Engineer: The target is an Hpt domain-containing protein from Flavobacterium sp.: MAINYNLAKVFALADGDTDFVLKIARIFVEDVPKDLKELEKAIKQKKYEEAFLFAHKIKPSLELFGMLITHDDIILIESWAQLKGKRKEIAATFDSIKIQIGKAIKEIKKDYSIQ

The starting minibinder is: AAAAAAADPNSPAGRRRRLRRRAMRQAAIDMLQGKPPKKNNPAFRMFLRFLRRFRYESSGSEEEEEEEEEDLRLLLQ

Predicted structure:
Amino acid sequence: MAINYNLAKVFALADGDTDFVLKIARIFVEDVPKDLKELEKAIKQKKYEEAFLFAHKIKPSLELFGMLITHDDIILIESWAQLKGKRKEIAATFDSIKIQIGKAIKEIKKDYSIQ
Amino acid sequence: AAAAAAADPNSPAGRRRRLRRRAMRQAAIDMLQGKPPKKNNPAFRMFLRFLRRFRYESSGSEEEEEEEEEDLRLLLQ
């Protein structure tokens, strides 16, 4: 069974403060999908500067949540944006990111009883 | 006794640990809410170093320790 997220870094920041952990989990579930939707839109419209900015913005959130494969994929999105690539070159990578984030959010909601 | 002093949350070292943790917690919240601090913000710099060091499980280089001390000094101003 693959774990789709890892909160070890969040636990280290929380130092036993379970309210902080829950707050961080809720924010991720609520706000990261909004950034992902903006990234998707930028890729479809070939707005490379926006795509880079949203990918760059999402990247540290993925690292904080221990989503290392997704973090590597987001780096590919950044590179694609800088090189002004074709949409077909990055579509599978973006779809993988969507799936991985979606799985992580589903698990986070279950693990922390978030609606 | 030395072990007890190191664990004391109100010692100078304990106060610095609390300040660092509080600053990094807020930086994490701001980042996740799409309001990342500016890159030269000391709390955000400390947070990004925390993420990097945690990944490699290292205490960091001498340069990183100097950056940490400077960022803490800036937060205390």
């Amino acid at each position: 069974m693959a774990i789709n997220y890892n909160l070890a870094k969040v636990f280290a920041l929380a130092d036993g403060d379970t309210d902080f952990v829950l707050k961080i989990a809720r924010i991720f579930v609520e706000d990261v999908p909004k950034d992902l939707k903006e990234l998707e839109k930028a890729i479809k419209q070939k707005k490379y500067e926006e795509a880079f900015l949203f990918a760059h913005k999402i990247k540290p959130s993925l690292e904080l949540f221990g989503m290392l494969i997704t973090h590597d994929d987001i780096i590919l999105i950044e590179s694609w944006a800088q090189l002004k690539g074709k949409r077909k070159e990055i579509a599978a990578t973006f779809d993988s990111i969507k799936i991985q984030i979606g799985k992580a959010i589903k698990e986070i909601k279950k693990d922390y009883s978030i609606q | 006794a030395a072990a007890a002093a190191a664990a004391d949350p109100n010692s100078p070292a304990g106060r610095r640990r609390r300040l660092r943790r509080r600053a990094m917690r807020q930086a994490a919240i701001d980042m996740l809410q799409g309001k990342p601090p500016k890159k030269n913000n000391p709390a955000f710099r400390m947070f990004l170093r925390f993420l990097r060091r945690f990944r490699y499980e290292s205490s960091g280089s001498e340069e990183e320790e100097e950056e940490e001390e400077e960022d803490l000094r800036l937060l205390l101003q």

How does it sit?

Analyst: The structures and binding changes are all computed predictions, unconfirmed by measurement. On the binder's second helix, Met24, Ile29, Met31, Leu32 and Gln33 cover a largely hydrophobic surface that includes target Leu13, Phe20, Ile24, Ile27 and Pro60. Binder Arg21 and Arg25 form salt bridges with target Asp15 and Asp17 respectively, and Arg25 hydrogen-bonds to the backbone of target Leu13 and Ala14. From the third helix, Phe47, Phe50, Leu51 and Phe54 lie across the patch around target Lys9, Ala12, Glu63 and Leu64.

Engineer: Does R21T+R25Q+Q33R+L51K make this a better binder?

Analyst: Yes, in the prediction, and it becomes the running best. Binder Lys51 trades nonpolar contacts for a salt bridge with target Glu63. Gln25 keeps the backbone hydrogen bonds without the salt bridge, and Arg33 still meets target Ile27. Thr21 only grazes the target, while binder Arg17 takes over pairing with Asp15. The new charge pairs may help, but no mutation is isolated.

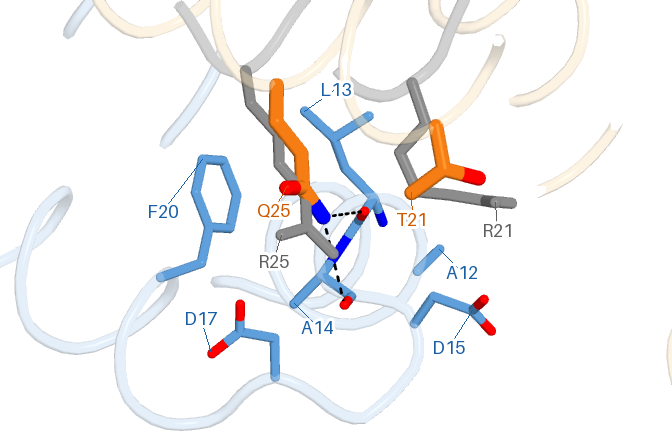
R25Q and R21T near target Leu13, Ala14, Asp15 and Asp17, with old side chains gray, new ones orange and target residues blue. These views use one predicted model apiece and draw its polar contacts as dashes; some don't hold up in repeat predictions, and the text doesn't count them.

Engineer: By your best estimate, does Q25R+R33S strengthen, weaken or preserve binding?

Analyst: Weakens it, by this estimate. Binder Arg25 regains target Asp17, but the bridge from binder Arg17 to target Asp15 disappears, and the short Ser33 only brushes target Ile27. Those losses probably outweigh the gain.

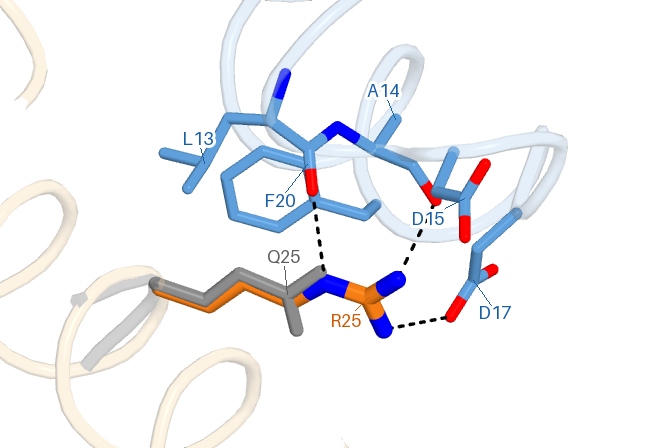
Q25R beside target Asp15, Asp17 and Phe20.

Engineer: Does Q25M+A28L+R33W+F47W leave binding intact?

Analyst: No, it severely impairs predicted binding. The variant has no reliable placement, so its contacts are unknown. Methionine cannot reproduce binder Gln25's side-chain hydrogen bonds, and the bulkier leucine and tryptophans may crowd the interface.

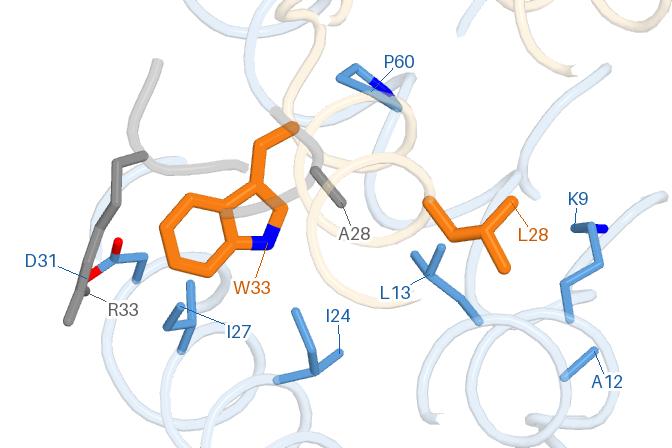
R33W and A28L laid onto the earlier design's pose, near target Leu13, Ile27 and Asp31.

Engineer: Would A28L+L32F+G34S+F54D bind better or worse than the running best?

Analyst: Far worse, as modelled, with no dependable bound arrangement. Binder Leu32 normally fits against target Ile24, Ser61 and Leu64, where phenylalanine may be too large. Aspartate also removes the ring that covers target Ala8, Lys9 and Ala12. Any of the mutations could contribute.

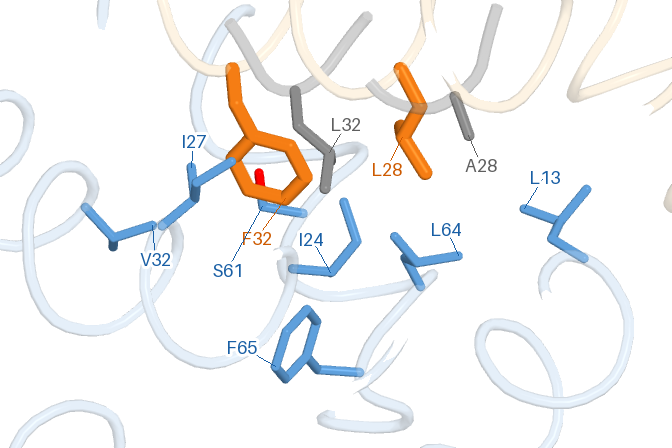
L32F and A28L near target Leu13, Ile24, Ser61 and Leu64.

Engineer: Does I29E+L32F make it a better binder?

Analyst: No, a far worse one in the prediction, and again its position is uncertain. Glutamate puts a charge where binder Ile29 rests against target Phe20 and Lys23. The repeated L32F is also suspect, but their effects cannot be separated.

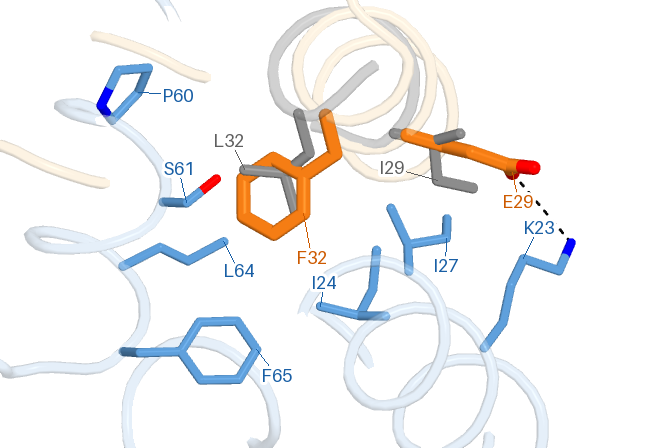
L32F and I29E near target Lys23, Ile24 and Leu64.

Engineer: What is your estimate for Q25R+A27V+M31L+R33Q: strengthened, weakened or preserved binding?

Analyst: Preserved, by this estimate, so the running best stands. Binder Leu31 and Gln33 keep the contacts with target Pro60 and Ile27, and binder Val27 makes no lasting contact. Arg25 pairs with target Asp17, this time without costing binder Arg17 its bridge, which suggests arginine itself is tolerated at 25.

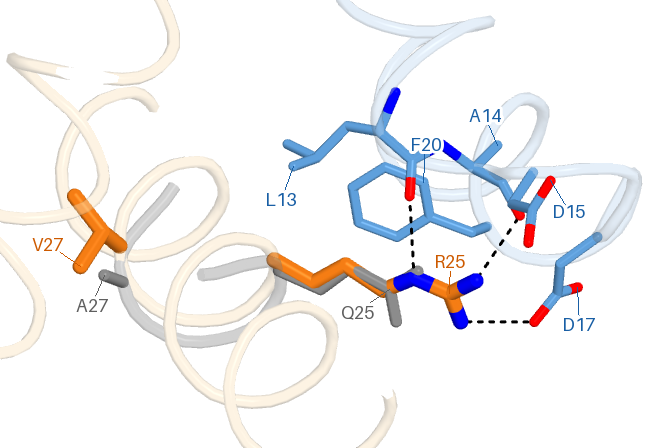
Q25R and A27V with target Leu13, Asp17 and Phe20.

Engineer: Does K38P+K51Q+F54V+E57G leave binding intact?

Analyst: Yes, predicted binding is essentially untouched, and the mutations are not kept. Binder Gln51 loses the salt bridge but lies against target Lys9 and Glu63. The smaller Val54 retains target Lys9 while giving up Ala8 and Ala12. Binder positions 38 and 57 stay off the interface.

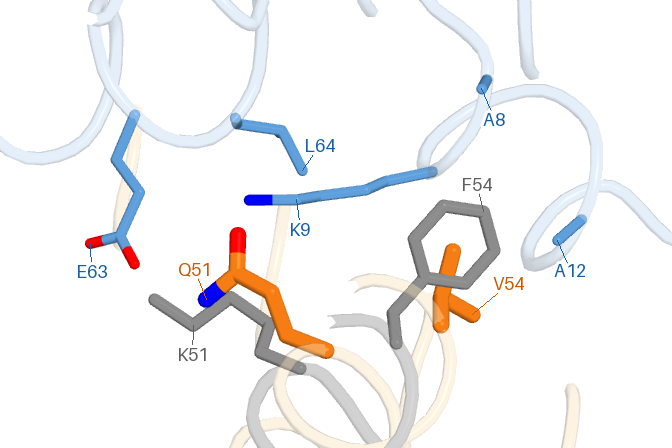
F54V and K51Q near target Ala8, Lys9, Ala12 and Glu63.

Engineer: Would F54V+R55E bind better or worse than the running best?

Analyst: Better, as computed, and both mutations carry forward. Binder Arg55 has no stable partner, whereas Glu55 forms a salt bridge with target Lys9, despite the like charge of nearby Glu63. Val54 touches target Lys9 and Ala12, and binder Lys51 now nestles against Lys9 and Glu63. The charge reversal plausibly helps, though it does not come alone.

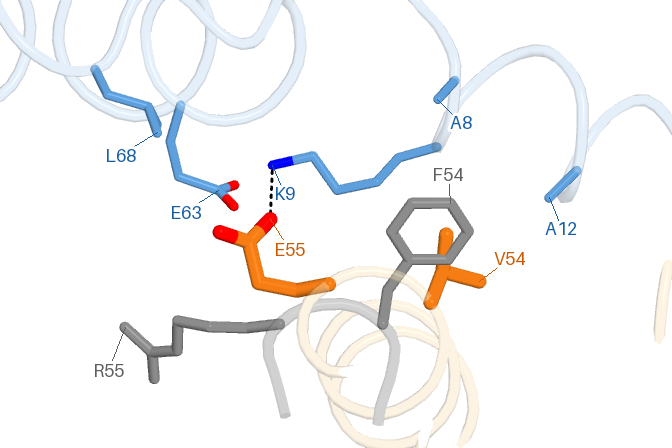
F54V and R55E near target Lys9, Ala12 and Glu63.

Engineer: Does R17S+Q25E+L32I+E55Q improve the binder?

Analyst: No, it is predicted to be far worse. Binder Ser17 loses target Asp15, and Gln55 holds target Lys9 by a hydrogen bond instead of a salt bridge. Glu25 loses the backbone hydrogen bonds and brings negative charge near target Asp17. Ile32 gives up target Ser61 and Leu64 for Ile27. These costs probably accumulate.

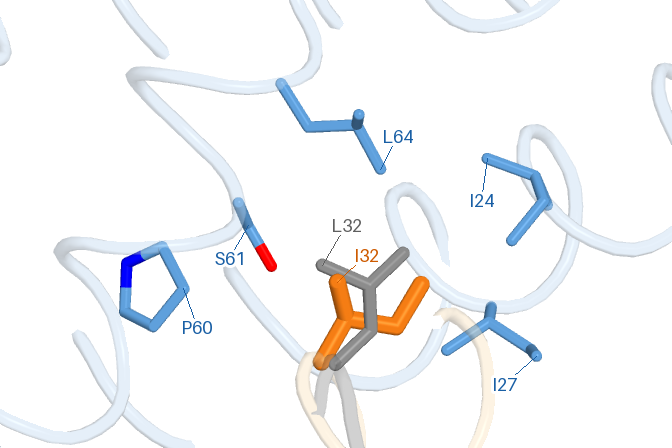
L32I among target Ile24, Ile27, Ser61 and Leu64.

Engineer: Would you estimate that Q25L+I29M+M31N+K51S strengthens, weakens or preserves binding?

Analyst: Weakens it greatly, by this estimate, leaving no trustworthy pose. Leucine lacks binder Gln25's hydrogen-bonding amide, serine lacks Lys51's charge, and asparagine is a more polar neighbor for target Pro60. Each is a possible cause.

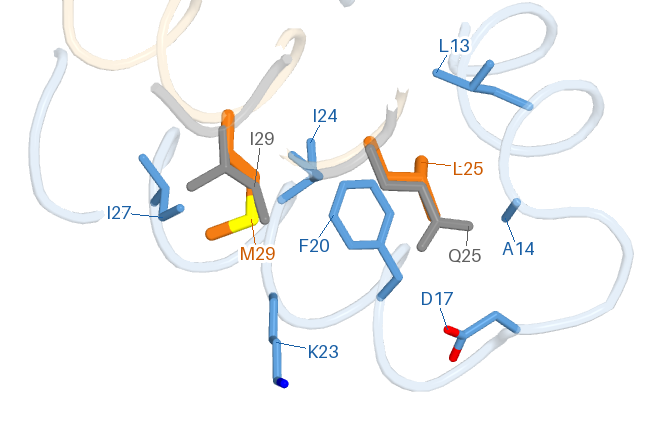
Q25L and I29M near target Leu13, Ala14, Phe20 and Lys23.

Engineer: Does R17Q+K51Y leave binding intact?

Analyst: No, it impairs modelled binding. Binder Gln17 lets go of target Asp15. Tyr51 still contacts target Lys9 and Glu63, but a hydrogen bond replaces the salt bridge to Glu63. Neutral groups seem to be poorer partners for these acids.

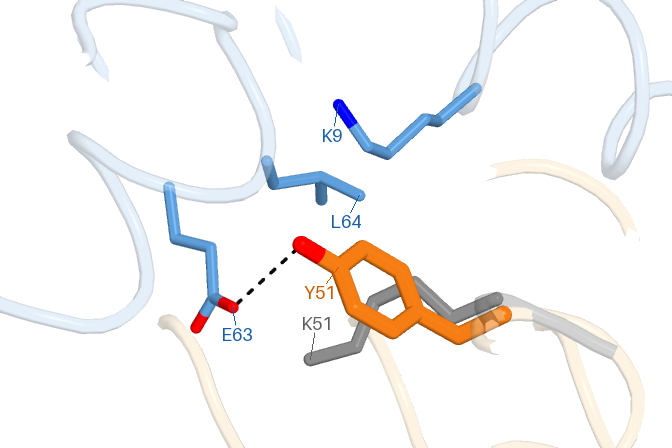
K51Y beside target Lys9, Glu63 and Leu64.

Engineer: Would R17T+I29V+L32K+G34L bind better or worse than the running best?

Analyst: Far worse, by prediction, and it cannot be placed reliably. Binder Lys32 would bring a charge between target Ile24 and Leu64, where shedding water is likely costly. Threonine also cannot replace binder Arg17's salt bridge.

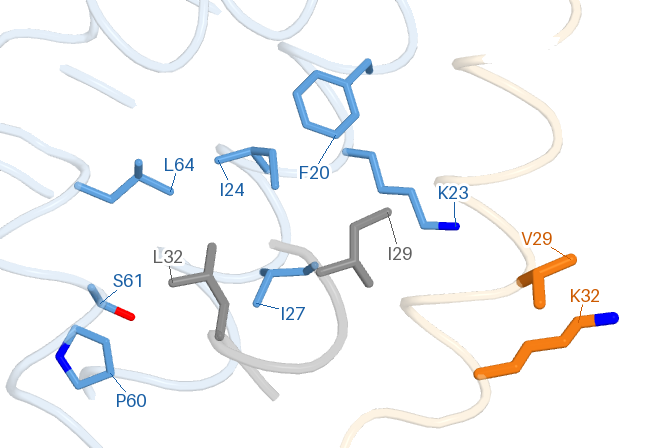
L32K and I29V laid onto the earlier design's pose, near target Phe20, Ile24 and Leu64.

Engineer: Does R17K+I29D make a better binder?

Analyst: No, a far worse one, as computed. Binder Lys17 keeps the bridge to target Asp15, and Asp29 adds one to target Lys23. However, position 29 no longer covers target Phe20, and binder Gln25 loses its hydrogen bond to target Ala14. An extra charge pair apparently cannot repay those losses.

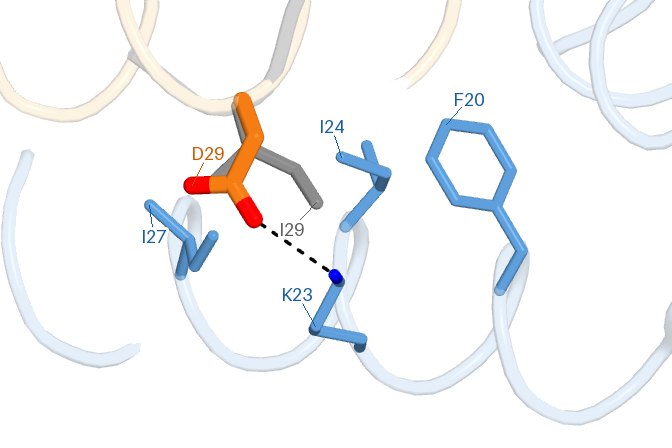
I29D beside target Phe20 and Lys23.

Engineer: Your best estimate for L32I+E55L: does it strengthen, weaken or preserve binding?

Analyst: Weakens it, by this estimate. Binder Leu55 touches target Lys9 but cannot pair with its charge. Ile32 again contacts target Ile24 and Ile27 while losing Ser61 and Leu64. Isoleucine branches closer to the backbone than leucine, so shape may matter alongside the lost salt bridge.

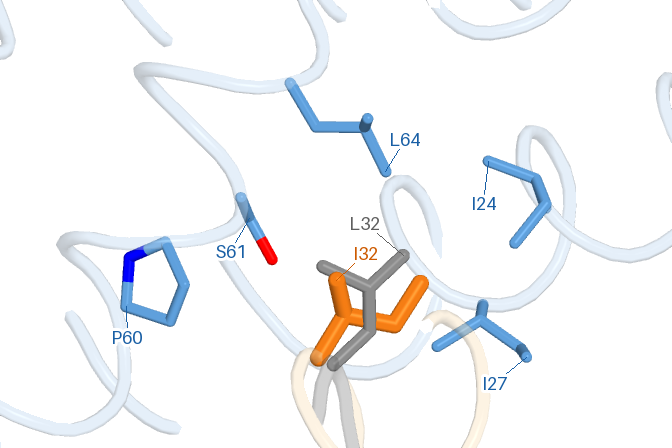
L32I near target Ile24, Ile27, Ser61 and Leu64.

Engineer: Does F50W+K51S leave binding intact?

Analyst: No, it is expected to impair binding. Binder Trp50 keeps target Ala12 and Leu13 and adds Lys9. Ser51 hydrogen-bonds to that lysine but loses target Glu63, and binder Val54 loses target Ala12. The larger ring does not appear to compensate.

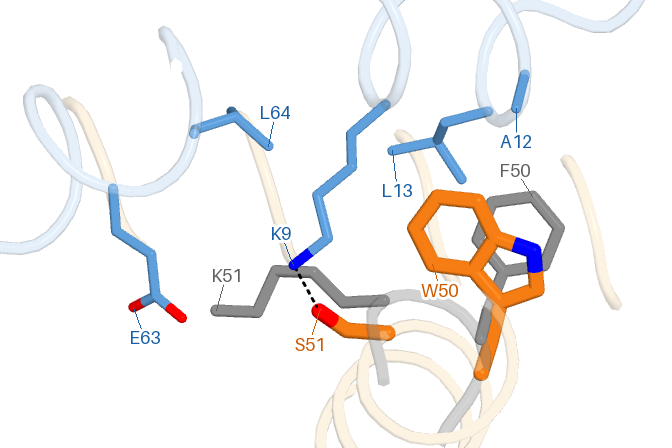
F50W and K51S near target Lys9, Ala12, Leu13 and Glu63.

Engineer: Would Q25F+I29L bind better or worse than the running best?

Analyst: Far worse, as modelled, with no credible bound position. Phenylalanine cannot make binder Gln25's hydrogen bonds to the target backbone, and both mutations reshape side chains that meet target Phe20, possibly spoiling that fit.

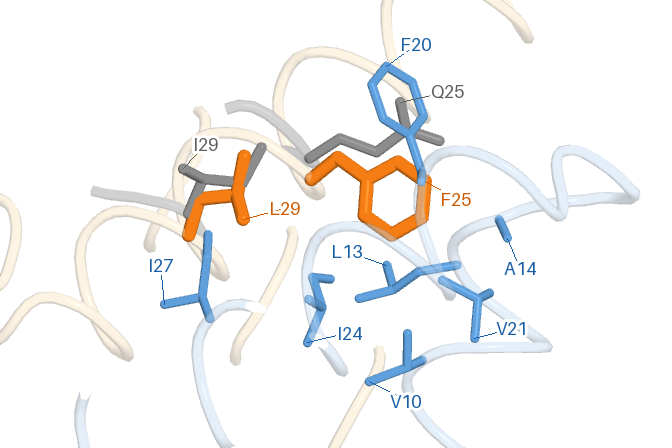
Q25F and I29L near target Leu13, Ala14, Phe20 and Ile24.

Engineer: Which design is best overall?

Analyst: The one carrying R21T+R25Q+Q33R+L51K+F54V+R55E. It is predicted to bind far better than the start, with a confidently modelled interface: AAAAAAADPNSPAGRRRRLRTRAMQQAAIDMLRGKPPKKNNPAFRMFLRFKRRVEYESSGSEEEEEEEEEDLRLLLQ

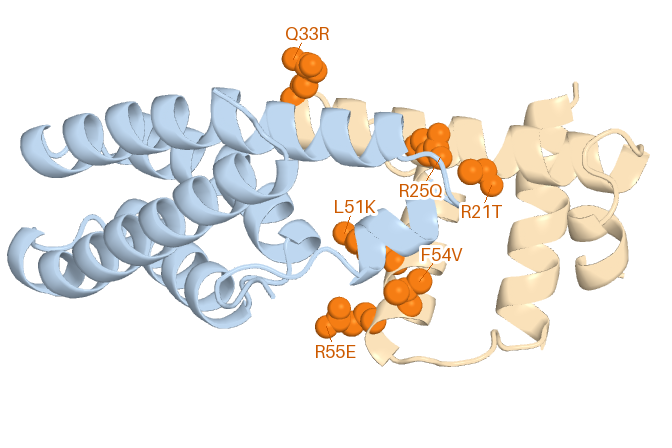
The final complex, with the target pale blue, the binder pale orange and side chains that differ from the start as orange spheres.

Engineer: What does this target want from a binder?

Analyst: The predictions favor a closely fitted hydrophobic center: binder Ile29 against target Phe20, Leu32 against target Ile24 and Leu64, and binder Met24, Phe47 and Phe50 around target Leu13. Binder position 25 suits a hydrogen-bond donor, glutamine or arginine, for the backbone of target Leu13 and Ala14. Position 31 accepts methionine or leucine, 33 a long arginine or glutamine, and valine suffices at 54.

Around that center they favor complementary charges: binder Arg17 with target Asp15, binder Lys51 with target Glu63, and binder Glu55 with target Lys9, although one variant with Gln51 holds level.

Since the mutations come in groups, individual blame remains an inference. Still, the predictions disfavor hydrophobic or acidic residues at 25, acids at 29, added bulk at 28, and phenylalanine, isoleucine or lysine in place of Leu32.